The starting design is an 86-residue helical minibinder, modelled against the polymerase beta nucleotidyltransferase domain-containing protein of Endozoicomonas montiporae.

Target sequence: MSETICEQEKTDAIYLYGSRSKGTERADSDWDIAVLFSDYMEDLLERTARPQLLESKLESLLPDHDISIVDLREVPVPLQWNIIQGIKLYDRGIPVVRRMENAIISAWEKDYER

Starting binder: MKSNFSKKEKRKIIKIAKKFLVGAVDLYLFLKKKGVVSQKKLDKFLNNSVEILETLFEEAGITYEDLAFNGEFLKLFLVAIERKKR

Co-folded model of the target and the binder:
Amino acid sequence: MSETICEQEKTDAIYLYGSRSKGTERADSDWDIAVLFSDYMEDLLERTARPQLLESKLESLLPDHDISIVDLREVPVPLQWNIIQGIKLYDRGIPVVRRMENAIISAWEKDYER
Amino acid sequence: MKSNFSKKEKRKIIKIAKKFLVGAVDLYLFLKKKGVVSQKKLDKFLNNSVEILETLFEEAGITYEDLAFNGEFLKLFLVAIERKKR
């Protein structure tokens, strides 16, 4: 899965979250995936569509999987916090990944009393 | 008359509508990148696709609460609607 995503998009990190990251999944549960893309699309339509276009490609390549993809940068802080506590499937190993995670932690602690 | 679609049927309609919208955006972006179709015609195509979905959802009795079942689709749909209004 992570190799396929990296082949389709420039990717800095990939996270598994939700029931499958917690071991509470059912056989038919979605694969909840968050992607930290390497680049930022300025166009709002293109940026908003990007995770869904990737999801569509993955469904074609992995038809037996129900895959849900979100853009880590484009979801609310509470969800960002939950995502980075999940399972990191891929880490490019560059400073931007750590900086992004630290920014999320700081934002969560400031706004949600930790 | 208002539709009496079950919750399961509404979710199926939304799943199919998502494929339609994602496909339309995919085509829009691909043709925009190639530059072979005027920007006016591409915008009209996307706007018409969104308007068709708006009309169908209204007639099918599919509310924003129903659409929130698929939050990422709702986000894309709302972005496309706001873009159409400009």

Binder helices 1 and 4 lie against a target helix spanning roughly L44 to S56, with helix 4 also reaching target V70 and E74. Below, residues are the binder's unless marked as the target's. Every structure and effect on binding is a computed prediction, not a measurement.

## Mutant 1: L29F+V36T+R83M

L29 rests on target E46 and R83 on target L45, while V36 sits in a loop without a steady partner. The mutant underperforms the start in silico. F29 adds target D43 and L45, and M83 still meets L45, so extra contacts alone don't make a better design.

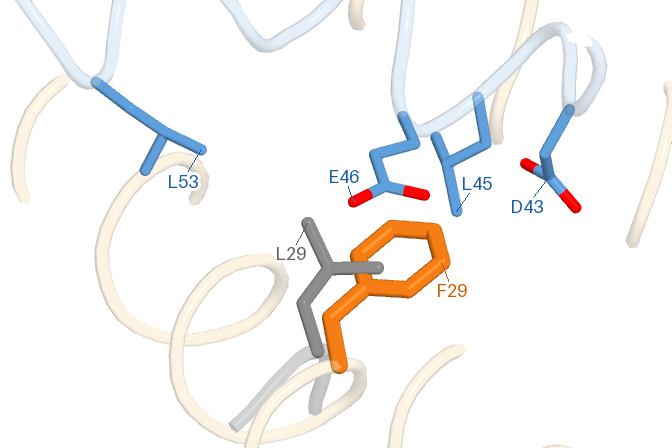
L29F, with the old side chain gray, the new one orange, and target D43, L45, E46 and L53 blue. Here and below, any dashes link polar atoms that lie close in one sampled model; only those that persist from model to model count as bonds in the text.

## Mutant 2: K18E+K75Y+R83L

K18 forms a salt bridge with target E55, K75 touches target T48 and hydrogen-bonds to the target E74 backbone, and R83 meets target L45. This one underperforms badly in silico, with no reliable pose. Losing three positive charges and placing an acid near target E55 probably suits this acidic site poorly.

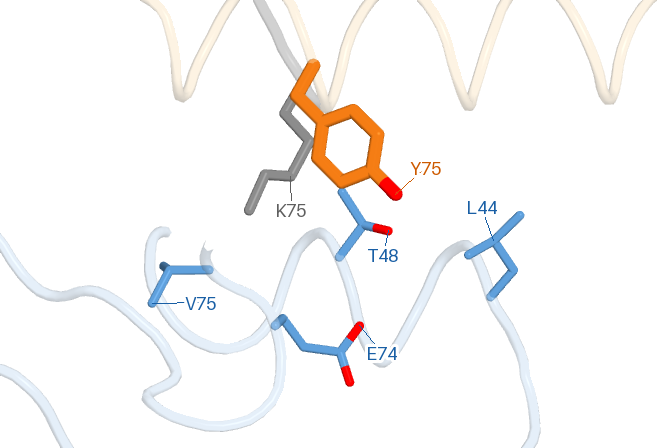
K75Y beside target L44, T48, E74 and V75.

## Mutant 3: K18T+L29I+K75Y+L76I

K18, L29 and K75 reach target E55, E46 and E74 respectively, and L76 covers target T48 and A49. In silico, the mutant falls far below the start and cannot be placed confidently. Losing both lysines' polar contacts is one plausible cause.

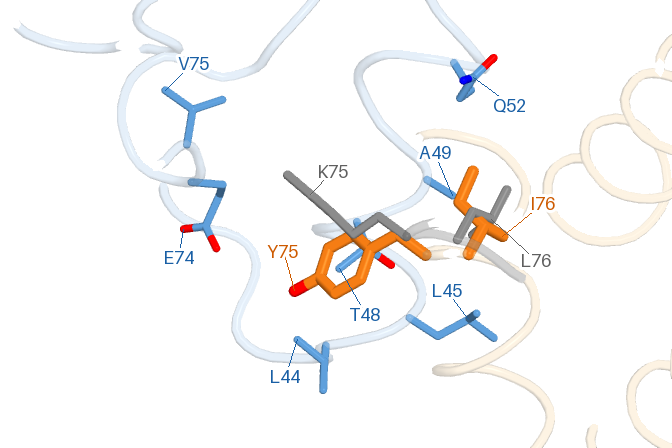
L76I and K75Y near target T48, A49 and E74.

## Mutant 4: K40R+K44R+L53V

All three positions lie in helix 2, without steady target contacts. The mutant outperforms the start in silico and becomes the running best. The new residues make no steady contacts either, but L76 gains target Q52, suggesting an indirect effect.

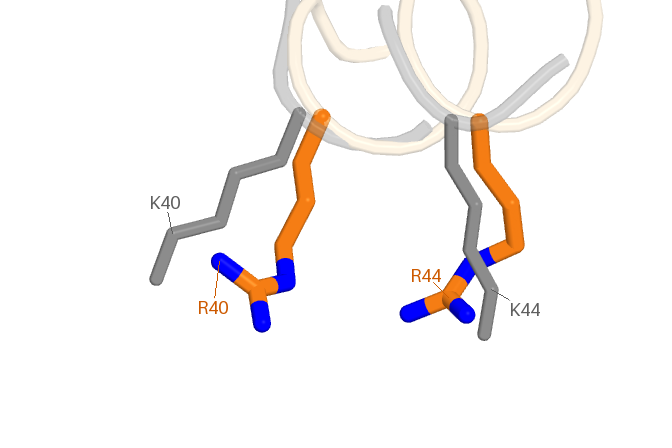
K40R and K44R, with no target residue close enough to draw.

## Mutant 5: K18R+Y28W+L29A

In the running best, K18 bonds with target Q52 and E55, Y28 leans on target L45, and L29 meets target E46. The mutant underperforms sharply in silico, leaving its pose uncertain. Charge is preserved, so altered side-chain shape may be responsible.

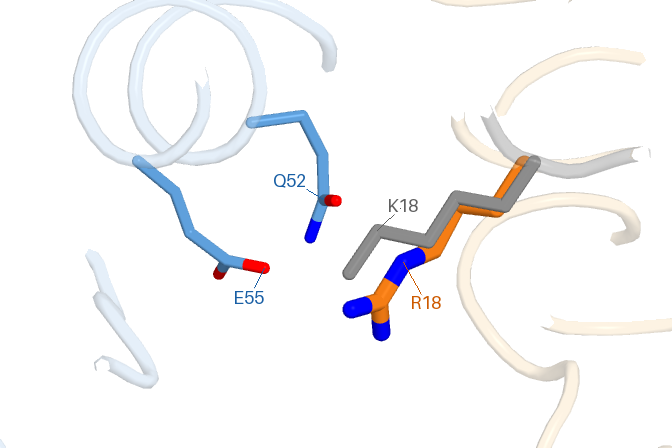
K18R laid onto the earlier pose, near target Q52 and E55.

## Mutant 6: V22Y+L29R+K75L+R83I

V22 sits against target Q52 and L53, while L29, K75 and R83 contact target E46, E74 and L45. The result is a large loss in silico, with no dependable pose. Tyrosine may crowd valine's space, and leucine cannot supply K75's side-chain hydrogen bond.

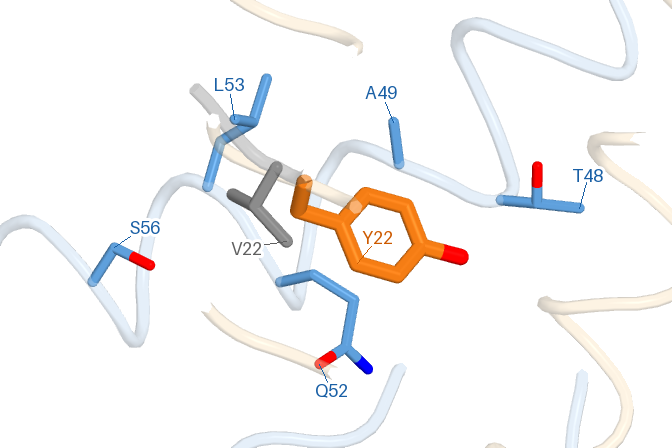
V22Y among target A49, Q52, L53 and S56.

## Mutant 7: K18R+K33I+E72V

K18 and K33 form salt bridges with target E55 and E46, and E72 lies against V70 on a target strand. This combination heavily underperforms in silico and finds no clear placement. Removing K33's charge pair could contribute, though no mutation is isolated.

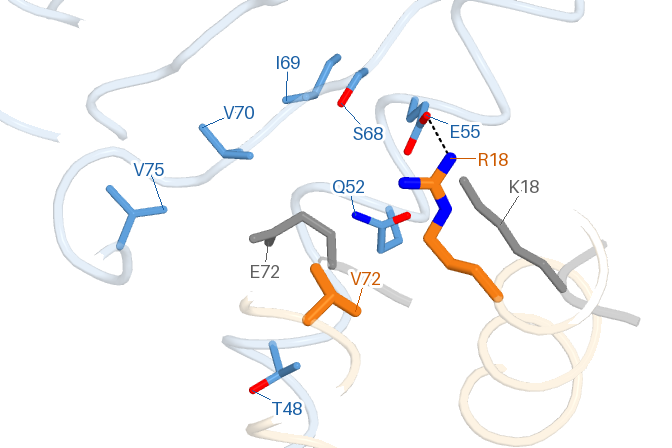
E72V and K18R near target Q52, E55 and V70.

## Mutant 8: K18S+K33L+K75E

These lysines engage target E55, E46 and the E74 backbone. Without them, the design underperforms by a wide margin in silico. No convincing pose remains, plausibly because three polar links vanish and a new acid faces an acidic loop.

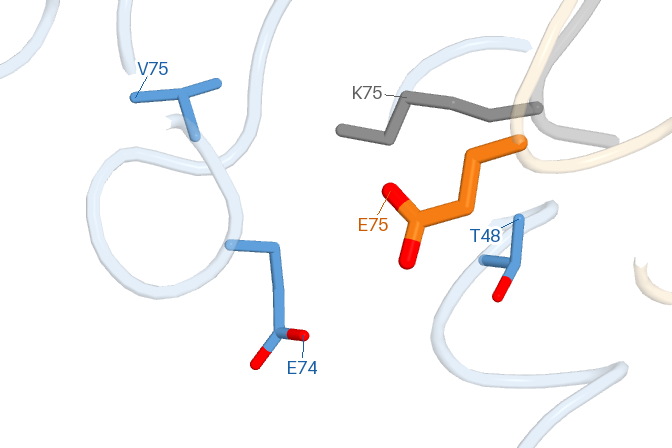
K75E beside target T48, E74 and V75.

## Mutant 9: L27E+L29F+E58D+N70D

Of these, only L29 has a steady partner, target E46. The mutant roughly matches the running best in silico and is not kept. F29 adds target L45 and K75 regains target T48, while L76 loses target Q52, changes that may offset each other.

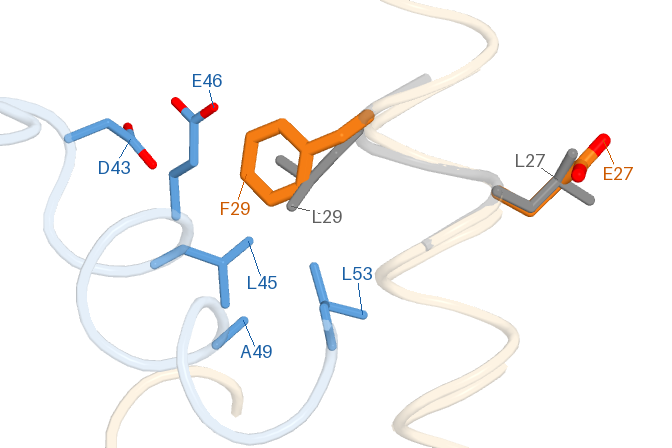
L29F and L27E with target L45, E46, A49 and L53.

## Mutant 10: V25I+K32F+F73P

V25, K32 and F73 only graze target A49, D43 and Q52. In silico, the mutant underperforms severely, and its position is unresolved. Proline lacks a backbone amide hydrogen and may distort the start of helix 4.

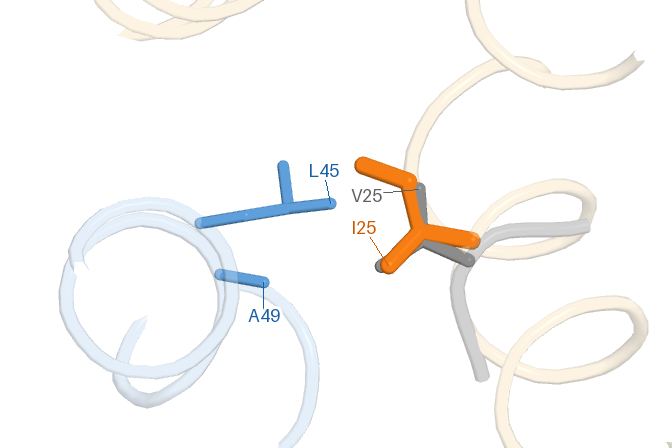
V25I near target L45 and A49.

## Mutant 11: L29I+K32D+K33M+F73M

L29 and K33 both engage target E46, while K32 brushes target D43 and F73 target Q52. The design lands far behind the running best in silico, without a trustworthy pose. A likely contributor is trading two positive charges for a negative one beside two target acids.

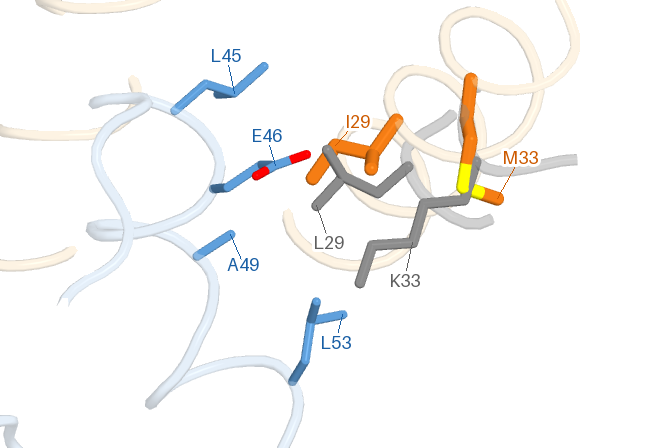
L29I and K33M around target L45 and E46.

## Mutant 12: E72F+F73R+R83S

Along helix 4, E72 meets target V70, F73 skims target Q52, and R83 touches target L45. This mutant greatly underperforms in silico, with no settled pose. Serine may be too short to reach target L45, and arginine may disturb packing around position 73.

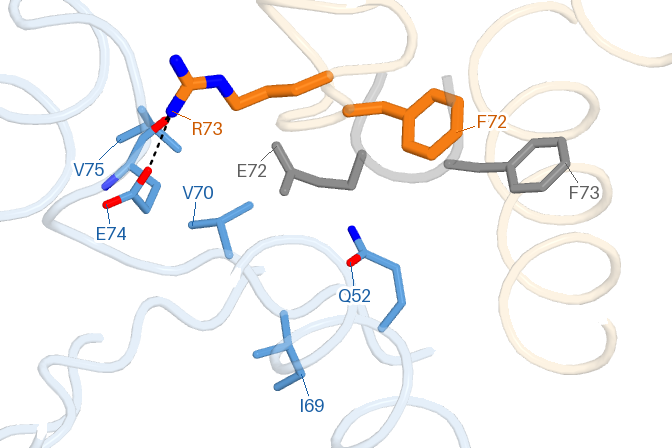
E72F and F73R near target Q52, V70 and E74.

## Mutant 13: G23S+V53L+F77Y

None of these positions steadily touches the target, and V53L restores the original leucine. The mutant about ties in silico, so the running best stays. L76 loses target Q52, suggesting that neither this contact nor V53 is essential to mutant 4's gain.

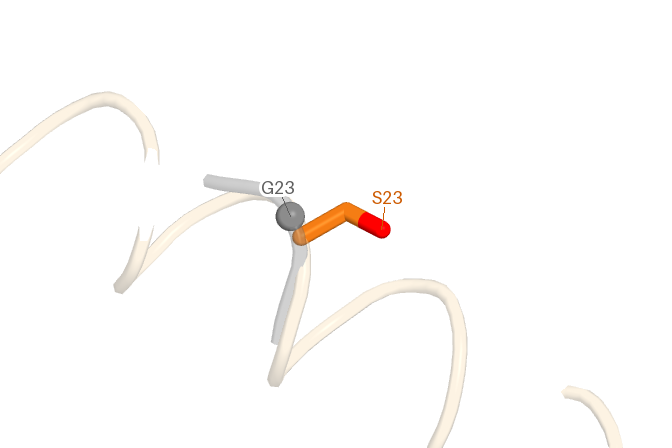
G23S, with no target residue in drawing range.

## Mutant 14: I16E+G71S+K85N+R86Q

I16 is in helix 1, G71 and K85 in helix 4, and R86 at the tail, all without steady target partners. Together the mutations outperform the running best in silico and are carried forward. The new residues also lack steady partners, so contacts don't explain the gain.

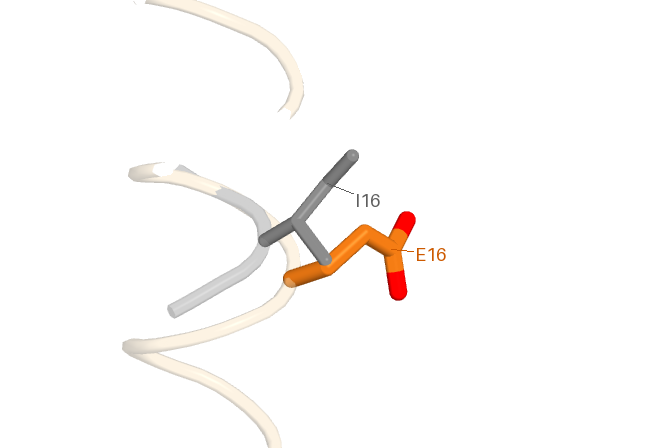
I16E, with no target residue near enough to show.

## Mutant 15: V22T+Y28H+L46R+E72P

V22 contacts target Q52, E72 meets target V70, and Y28 rests on target L45, which L46 just reaches. Against the new running best, the mutant underperforms drastically in silico and has no reliable placement. Added polarity may spoil the packing, and proline could strain helix 4.

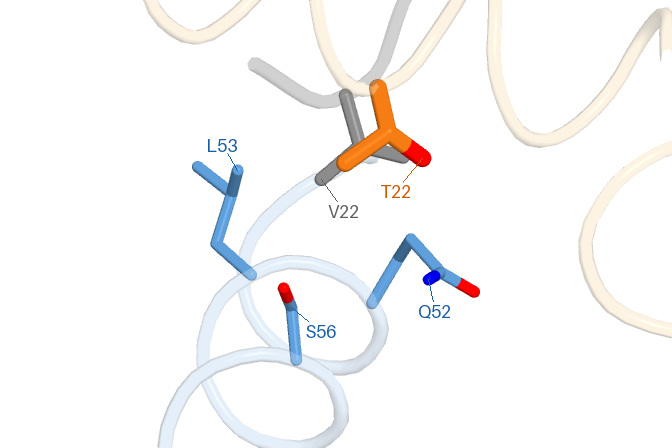
V22T beside target Q52, L53 and S56.

## Mutant 16: L29F+N70D+R83M

L29 touches target E46 and R83 target L45, while loop residue N70 has no steady partner. The mutant underperforms in silico. F29 adds target L45 and M83 retains it, but Y28 loses it, hinting that the neighboring rings can compete.

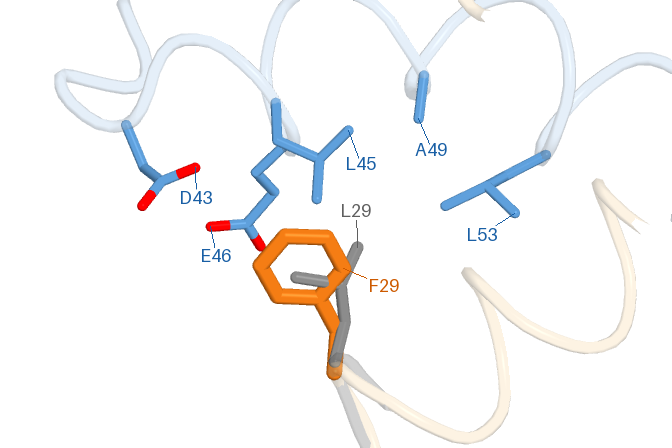
L29F near target D43, L45 and E46.

## Mutant 17: L29N+E72Y+F73Y

L29 lies on target E46 and E72 on target V70, with F73 at the edge of target Q52. A steep drop follows in silico, and the pose is uncertain. Asparagine offers less nonpolar surface than leucine, and Y72 may be too bulky.

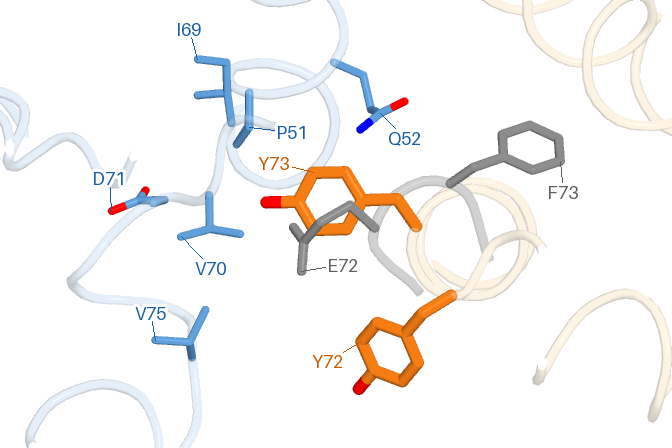
F73Y and E72Y laid onto the earlier pose, near target Q52, I69 and V70.

## Mutant 18: L29F+E58D+N70D+I81V

L29 contacts target E46, and the other three have no lasting partners. In silico, this set underperforms the running best. F29 spreads over target D43, L45 and E46, V25 gains target L45, and R83 forms a salt bridge with target D43. However, Y28 loses target L45 and V79 loses target T48, which may outweigh those additions.

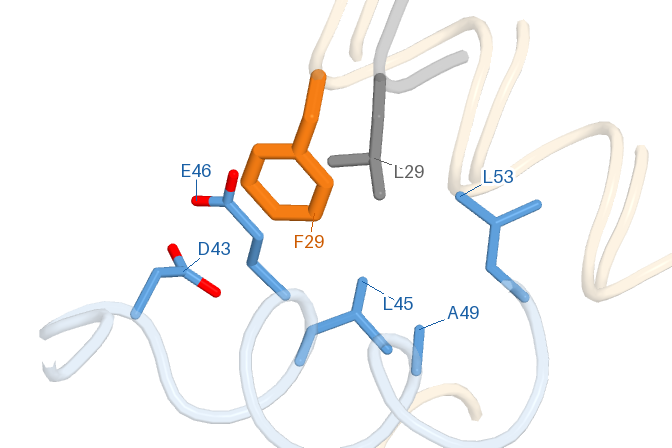
L29F with target D43, L45, E46 and A49.

## Mutant 19: V22F+E72L+L76Y

V22 touches target Q52, E72 meets target V70, and L76 nestles among target T48, A49 and Q52. The mutant strongly underperforms in silico, with no credible pose. Two aromatic rings probably overfill the space against the target helix.

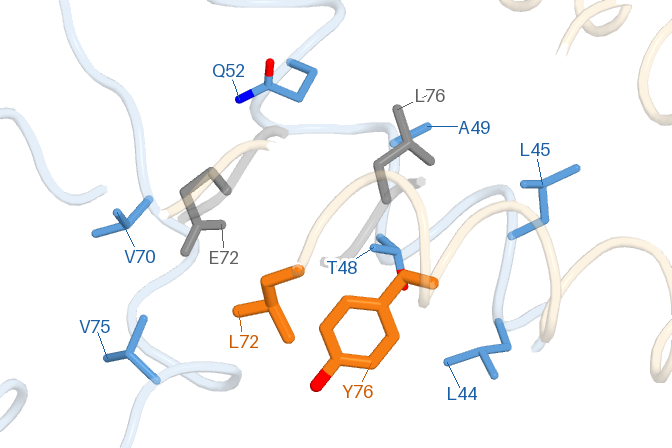
L76Y and E72L laid onto the earlier pose, near target T48, A49, Q52 and V70.

## What the predictions favor

The overall best is mutant 14, which carries I16E+K40R+K44R+L53V+G71S+K85N+R86Q and outperforms the start in silico.

Its sequence: MKSNFSKKEKRKIIKEAKKFLVGAVDLYLFLKKKGVVSQRKLDRFLNNSVEIVETLFEEAGITYEDLAFNSEFLKLFLVAIERKNQ

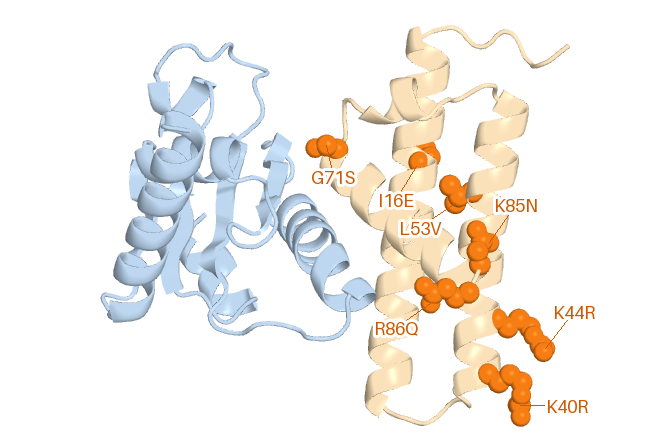
The final complex, with the target pale blue, the binder pale orange and changed side chains as orange spheres.

Its confidently predicted interface keeps every original contact residue, and both gains come from groups of mutations outside it. Because mutations always come together, preferences at single positions are inferences.

The predictions favor modest aliphatic side chains against the target helix: V22 on target Q52, L29 on target E46, L76 on target T48, A49 and Q52, and V79 on target L44, L45 and T48. Around them, Y28 and R83 cover target L45, D26 meets target L53, and E72 meets target V70. Lysines suit the acidic edges, with K18 bonding to target Q52 and E55, and K75 to the target E74 backbone.

The predictions disfavor combinations that remove those lysines or K33, put aromatic rings at 22, 72 or 76, or introduce proline into helix 4. Phenylalanine at 29 adds contacts but never appears in an improved design. The favored route is to preserve the contact face and vary the positions around it.